User: The target is a MarR family protein from Propionibacterium.

Target sequence: MCADMVEATRQTSVDALQRIRETRELVARISPAIRRGGLSLEAFLALSALQGASPRGLSMSELAKSTGATPPTLTRHIDTLAARSMVYREIDVRDRRSTVIHISKIGRAAISRIDEQLDAMV

Starting minibinder: MSPLDEEFLDELEDIKELMLGGASSEEFLRELKKFLDKYKDVERYKDFLKELEDFAYEVSELEDESYSSEAWEFNQIIDDIFDFLIAED

In silico complex, binder last:
């Protein structure tokens, strides 16, 4: 393996680690604004994915793929969001064993509040 | 969420801001231990305080200047507490 390939590979790894550290710091800095809007980061990511998929909605498996969250974690967040009327479940007409999850008007308002707070930080 | 829950979370957030602002691990641990003592008799927070005590131990084991990872981990603990308290409303 030539020196050019080794150096290029090492530089890519350094860039990736730096991006990870920067993202972690960003998360720590913005989470208070997300919590003031009434959501943890993971709940906000789930709700945002549902907004992007509106009006179709997402199944739990589609939502897990979109957010990267584990199914047990995601179920907890969806249950809490549903109890707060930010999402609602609809039985899939094609498969009555599965549900499709939709963002509600209350959920959209929560995202709008958080987006305004995040924009103000720039 | 009760006013006590809000105060609990706000104080944790203030302590996290010490890490982000560059405070020494010694200063962070001093403030976190004062926080733990303040809430030690609140049964509702008992499991949270135990997790925060474990985190304090991890920080006490650090060599200097690794705060981005620890600030993120501390933030994740705050999010978990927030999610629990929100779910009980």
């Amino acid at each position: 393996m030539c020196a050019d390939m080794v150096e290029a590979t090492r530089q890519t790894s350094v860039d990736a680690l730096q991006r990870i550290r920067e993202t972690r710091e960003l998360v720590a800095r913005i989470s208070p604004a997300i919590r003031r809007g009434g959501l943890s980061l993971e709940a906000f990511l789930a709700l945002s994915a549902l907004q992007g998929a509106s009006p179709r909605g997402l199944s739990m498996s589609e939502l897990a793929k979109s957010t990267g969250a584990t199914p047990p974690t995601l179920t907890r967040h969806i249950d809490t969001l549903a109890a707060r009327s930010m999402v609602y479940r609809e039985i899939d007409v094609r498969d009555r064993r599965s549900t499709v999850i939709h963002i509600s008007k209350i959920g959209r308002a929560a995202i709008s509040r958080i987006d305004e707070q995040l924009d103000a930080m720039v | 969420m009760s006013p006590l829950d809000e105060e609990f979370l706000d104080e944790l957030e203030d302590i996290k801001e010490l890490m982000l602002g560059g405070a020494s691990s010694e200063e962070f641990l001093r403030e976190l231990k004062k926080f733990l003592d303040k809430y030690k008799d609140v049964e509702r927070y008992k499991d949270f305080l135990k997790e925060l005590e474990d985190f304090a131990y991890e920080v006490s084991e650090l060599e200097d200047e690794s705060y981005s990872s620890e600030a993120w981990e501390f933030n994740q603990i705050i999010d978990d507490i927030f999610d629990f308290l929100i779910a009980e409303d």

Model: All structures and outcomes here are computed predictions, and none comes from a binding experiment.

User: What does E63S do, in a loop of the binder?

Model: The modelled interface is essentially unchanged. Neither glutamate nor serine makes a lasting contact with the target from here, so removing the charge probably has little to affect. The starting sequence remains the best design so far.

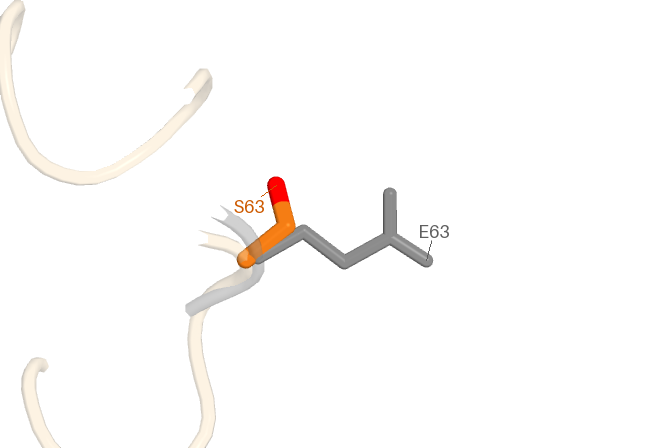
E63S, with no target residue near enough to draw; close-ups show the old side chain in gray, the new one in orange and target residues in blue. These views use one predicted model apiece and draw its polar contacts as dashes; the discussion ignores those that don't recur across predictions.

User: And E13D, in the binder's first helix?

Model: This variant is a better predicted binder and becomes the best design so far. Like glutamate, aspartate rests against the target's P32 and forms a salt bridge with its R35. The contacts alone do not explain the gain, though a shorter side chain may hold the same charge in place with less flexibility to give up.

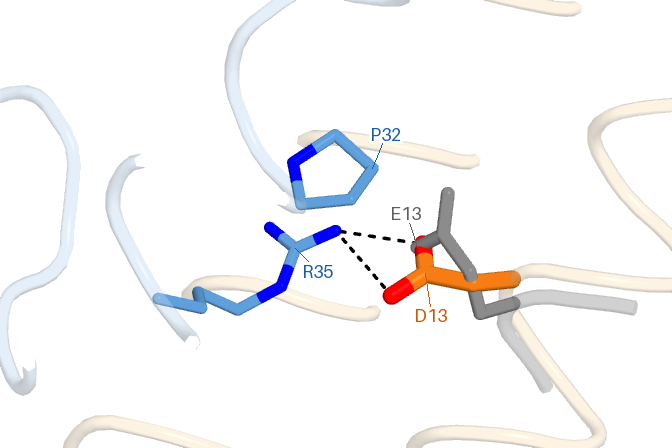
E13D beside the target's P32 and R35.

User: How does W72Y fare, in the fourth helix?

Model: The modelled interface improves, and Y72 is carried forward with D13. Both rings lie against the target's R24 and V27, so no new partner accounts for the result. Tyrosine is smaller and has a polar hydroxyl, which may suit a surface where a charged residue adjoins a nonpolar one.

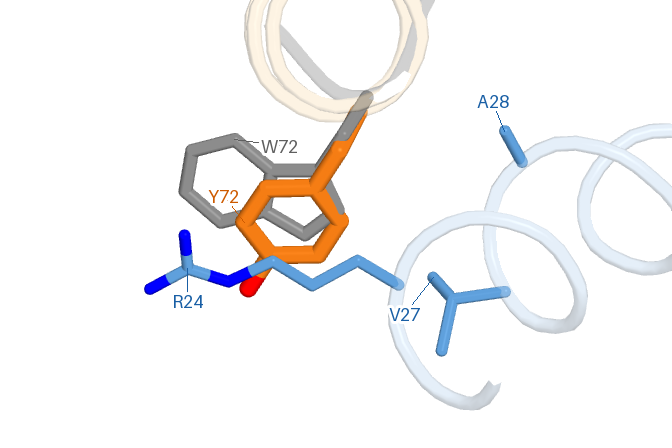
W72Y with the target's R24, V27 and A28.

User: What about D83N, further along that helix?

Model: It brings a predicted loss and is not kept. Asparagine preserves the aspartate's hydrogen bond to the target's S40, but the binder's nearby D79 loses its hydrogen bond to the backbone of the target's L41. Although the two side chains are nearly the same shape, the negative charge may help seat this stretch of helix on an arginine-rich target.

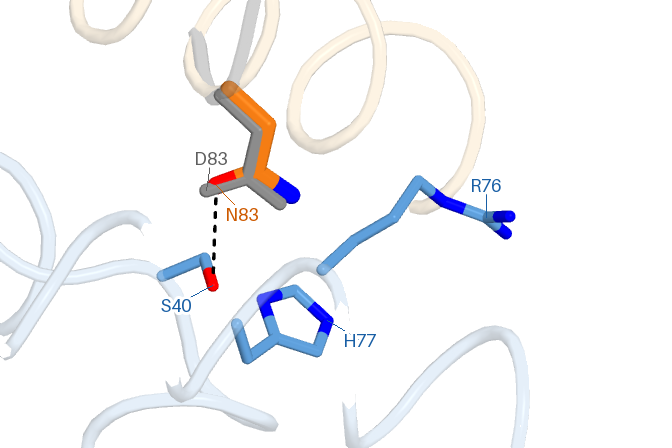
D83N near the target's S40, R76 and H77.

User: What happens with I86A, near the binder's C-terminus?

Model: The variant is less likely to bind, by the model. Isoleucine leans against the target's R84, whereas alanine makes no persistent contact. Arginine has a hydrocarbon stem beneath its charged tip, and a methyl group is probably too short to cover it. I86 stays.

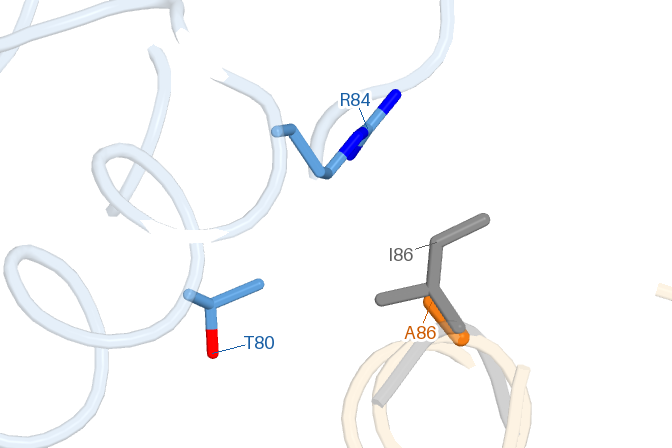
I86A with the target's T80 and R84.

User: And I86Y at the same position?

Model: Here the modelled interface deteriorates sharply, so I86 again stays. Tyrosine still touches the target's R84, and no lost contact explains the damage. Taken with alanine, this suggests that the site needs a particular size and shape, which a branched aliphatic side chain supplies better than a long, rigid ring.

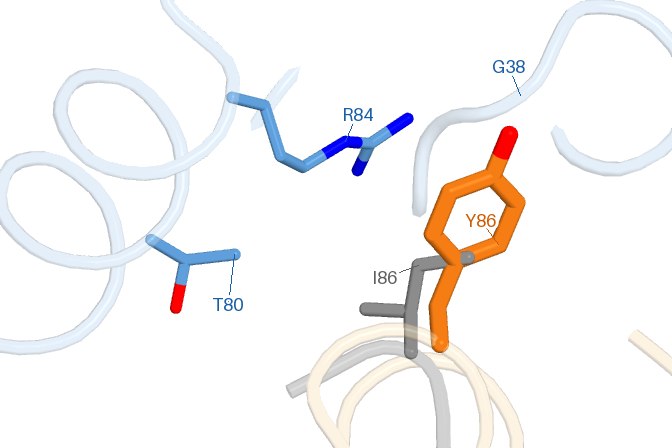
I86Y among the target's G38, T80 and R84.

User: What does the model make of D79H?

Model: It is a far poorer predicted binder and is discarded. The original aspartate forms a salt bridge with the target's R35, sits against S40 and accepts a hydrogen bond from the backbone of L41. With histidine, the model cannot place the binder reliably, so there are no new contacts to describe. A bulkier, mostly neutral ring is presumably unable to replace a compact carboxylate that serves both an arginine and a backbone amide.

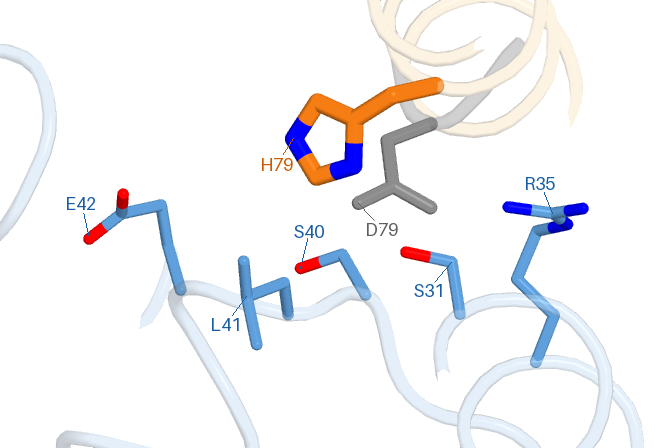
D79H with the target's S31, R35, S40, L41 and E42.

User: How about A71K, also in the fourth helix?

Model: That is a large predicted loss, and A71 is retained. Alanine only grazes the target's A28, while lysine reaches the target's E25 and forms a salt bridge with it. The new contact looks favorable and does not explain the outcome. Possibly lysine is too large for the gap, or its charge is unwelcome among the target's arginines.

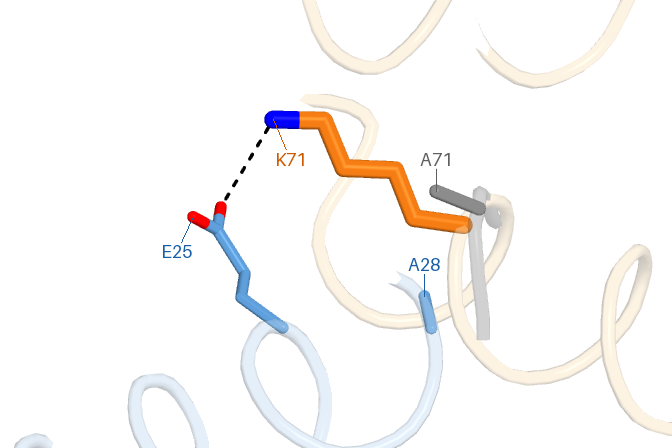
A71K beside the target's E25 and A28.

User: What follows from N75Y?

Model: By the model, binding becomes much less likely, so the change is dropped. Asparagine nestles against the target's A28 and hydrogen bonds to its S31 and R35. Tyrosine spreads over the target's V27, A28, S31 and L41 but makes neither hydrogen bond. The binder's K16 also ceases to lie near R35, which hints at a local rearrangement. Broader contact apparently cannot make up for the loss of a small, well-placed polar group.

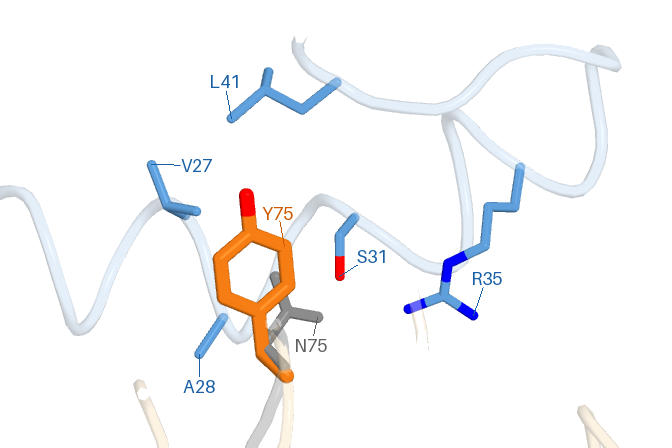
N75Y amid the target's V27, A28, S31, R35 and L41.

User: What is the effect of K16L, in the first helix?

Model: It gives a predicted gain, and L16 joins D13 and Y72 in the best design so far. Lysine touches the target's A28 and hydrogen bonds to its backbone, but also puts a positive charge close to the target's R35. Leucine gives up those contacts and settles against the target's P32.

Elsewhere, the binder's D10 and D14 gain salt bridges with the target's R36, and its E17 meets P32. Relieving the repulsion may let this acidic helix sit more comfortably against the target.

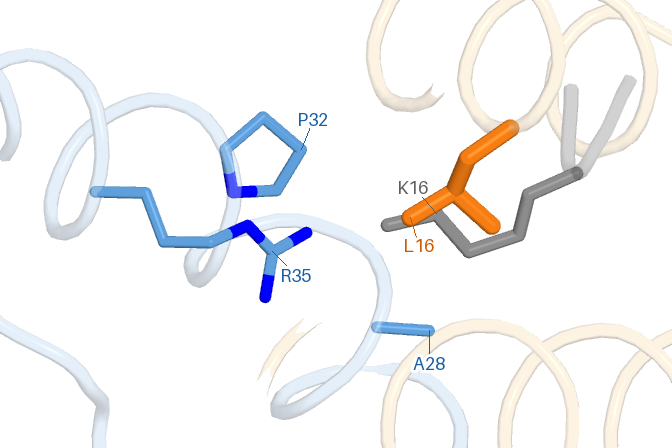
K16L with the target's A28, P32 and R35.

User: What about S68E, early in the fourth helix?

Model: Predicted binding stays about level, and the change is not adopted. Serine has no regular partner on the target, while glutamate comes close to the like charge of the target's E25. That carries no evident cost, perhaps because a flexible side chain at the edge of the interface can turn toward water.

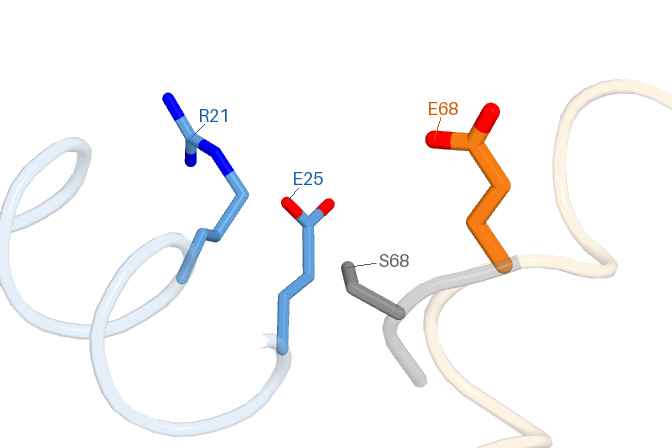
S68E near the target's R21 and E25.

User: Back at position 16, what does L16S do?

Model: The variant is neither a better nor a poorer predicted binder, so L16 remains. Serine only brushes the target's A28 and P32, where leucine lies firmly against P32. The binder's L20 now also touches the target's E25, and its S69 hydrogen bonds to the target's R24. Meanwhile the binder's N75 loses contact with A28 and trades its hydrogen bond to the target's S31 for simple packing.

Since serine does about as well as leucine, the earlier gain probably owes more to removing lysine than to adding a hydrophobic side chain.

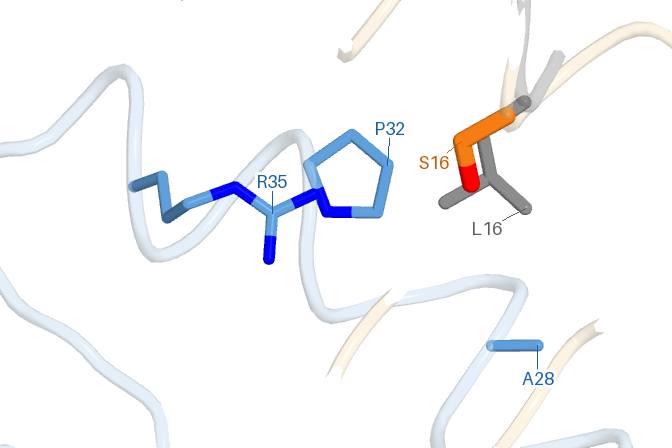
L16S with the target's A28, P32 and R35.

User: And S66H, in the loop before the fourth helix?

Model: There is no clear predicted gain or loss, and S66 stays. Neither serine nor histidine engages the target consistently, so the ring probably just projects into solvent.

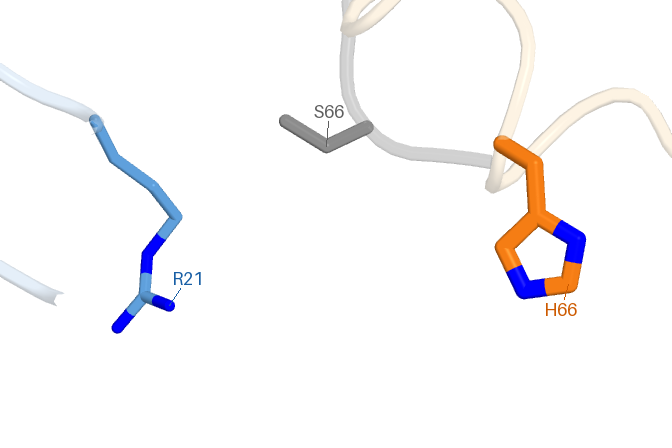
S66H near the target's R21.

User: How does D83L turn out?

Model: The modelled interface deteriorates, and D83 is kept. Leucine touches the target's S40 and H77 but cannot make aspartate's hydrogen bond to S40. The binder's D79 loses its hold on S40 and the L41 backbone, and its I86 parts from the target's R84. Both asparagine and leucine thus remove the charge and disturb D79, which suggests that aspartate here supports its neighbors as well as making its own contact.

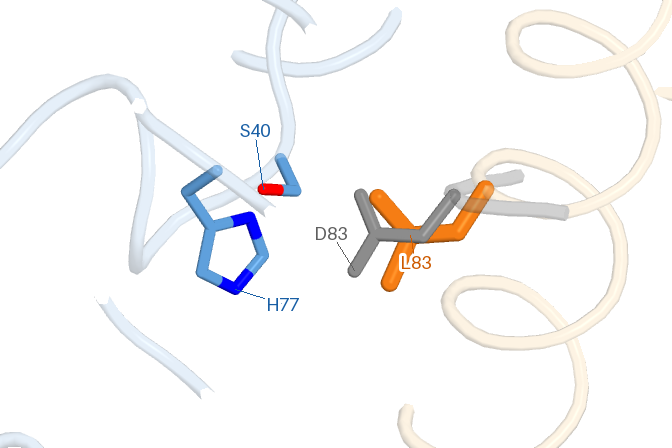
D83L beside the target's S40 and H77.

User: What comes of S68G?

Model: By the model, it is about as likely to bind as the best design so far, which stands. Glycine, like serine, forms no stable contact with the target. It often weakens a helix, but no penalty is apparent here. Together with the glutamate variant, this suggests a tolerant position.

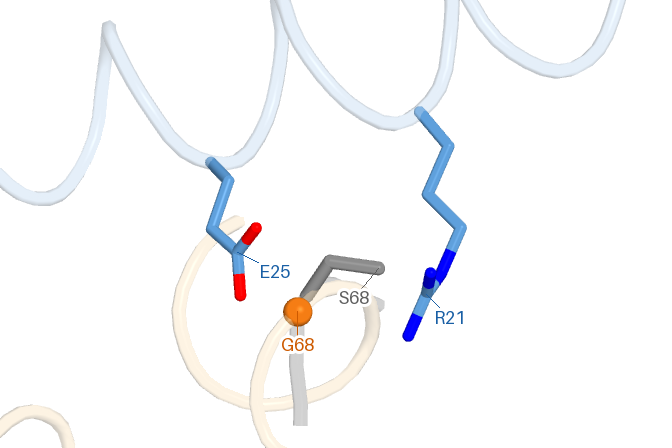
S68G near the target's R21 and E25.

User: What about L20V, in the first helix?

Model: The modelled interface holds steady, and L20 is left in place. Valine covers the same target residues as leucine, A28 and R29. Either aliphatic side chain seems sufficient for the alanine's methyl group and the arginine's stem.

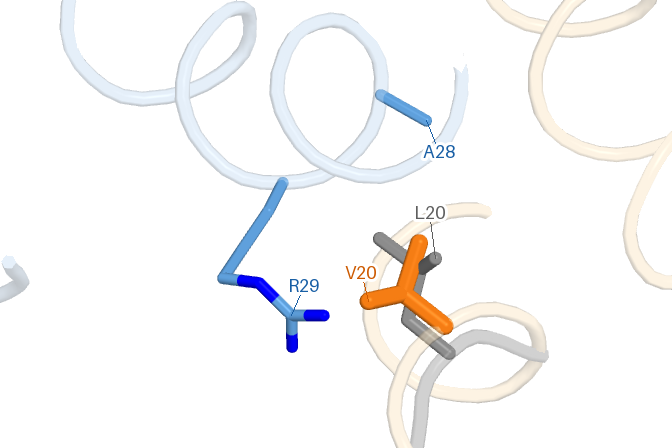
L20V against the target's A28 and R29.

User: And F82V, in the fourth helix?

Model: This is a much poorer predicted binder, so F82 stays. Phenylalanine lies across the target's R35 and the loop residues G38, L39 and S40. Valine still touches R35 and S40 but no longer reaches G38 or L39, and the binder's D10 and D14 lose their salt bridges with the target's R36. Glycine leaves the backbone exposed, and a broad, flat ring probably covers that surface in a way valine cannot.

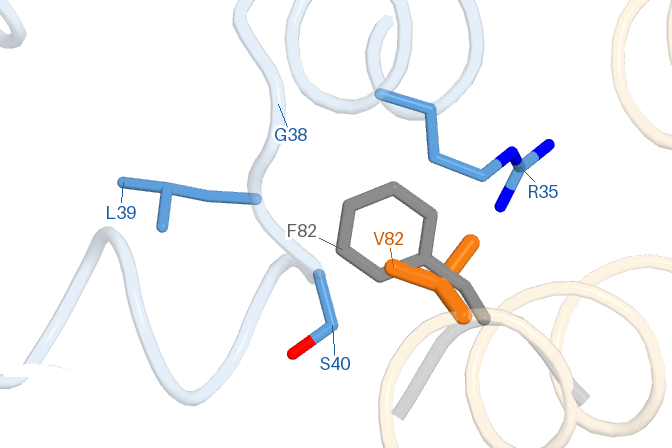
F82V with the target's R35, G38, L39 and S40.

User: What does E17Y do, in the first helix?

Model: It makes no appreciable difference to predicted binding, and E17 is retained. Glutamate touches the target's P32 and pairs with its R36. Tyrosine keeps the P32 contact and hydrogen bonds to the backbone of the target's R29, but the salt bridges to R36 disappear, including those from the binder's D10 and D14. Either the new contact compensates, or those bridges contribute little.

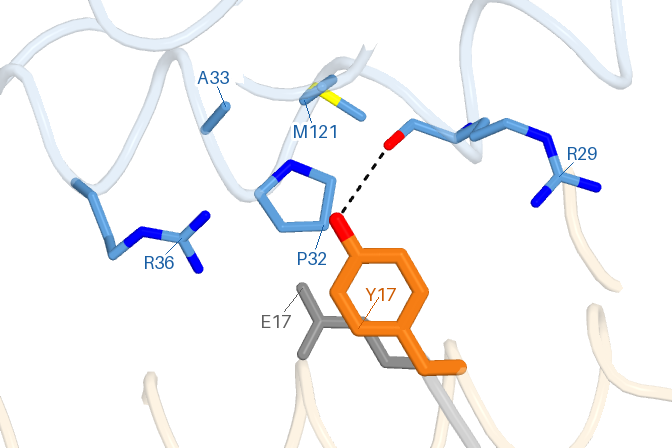
E17Y with the target's R29, P32, A33, R36 and M121.

User: Which design comes out best overall?

Model: The one combining E13D, W72Y and K16L. It is a far better predicted binder than the starting design, and the model is confident in its interface.

Final sequence: MSPLDEEFLDELDDILELMLGGASSEEFLRELKKFLDKYKDVERYKDFLKELEDFAYEVSELEDESYSSEAYEFNQIIDDIFDFLIAED

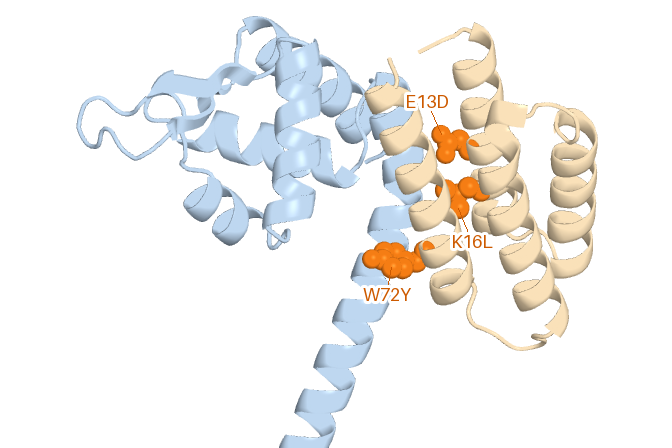
The whole final complex, with the target in pale blue, the binder in pale orange and the side chains that differ from the start as orange spheres.

User: What does this target want from a binder?

Model: The predictions favor an acidic binder that surrounds the target's R35 and fits closely against the adjoining loop. The binder's fourth helix carries the most sensitive positions. It does best with a small polar N75 by the target's S31 and R35, a carboxylate at D79 for R35 and the L41 backbone, a broad F82 ring over the loop, and a charged D83 at S40. A medium aliphatic side chain such as I86 suits the target's R84, and tyrosine is preferred to tryptophan at binder position 72, against R24 and V27.

In the binder's first helix, the model favors aspartate at 13 and an uncharged residue at 16, and accepts leucine or valine at 20. The salt bridges to the target's R36 appear replaceable, and binder positions 63, 66 and 68 tolerate the changes tried.

The predictions argue against lysine at binder positions 16 and 71, bulky rings at 75, 79 and 86, smaller side chains at 82 and 86, and removing the charge at 83. An added contact is no guarantee of a predicted gain, particularly when it displaces a compact polar group that already fits.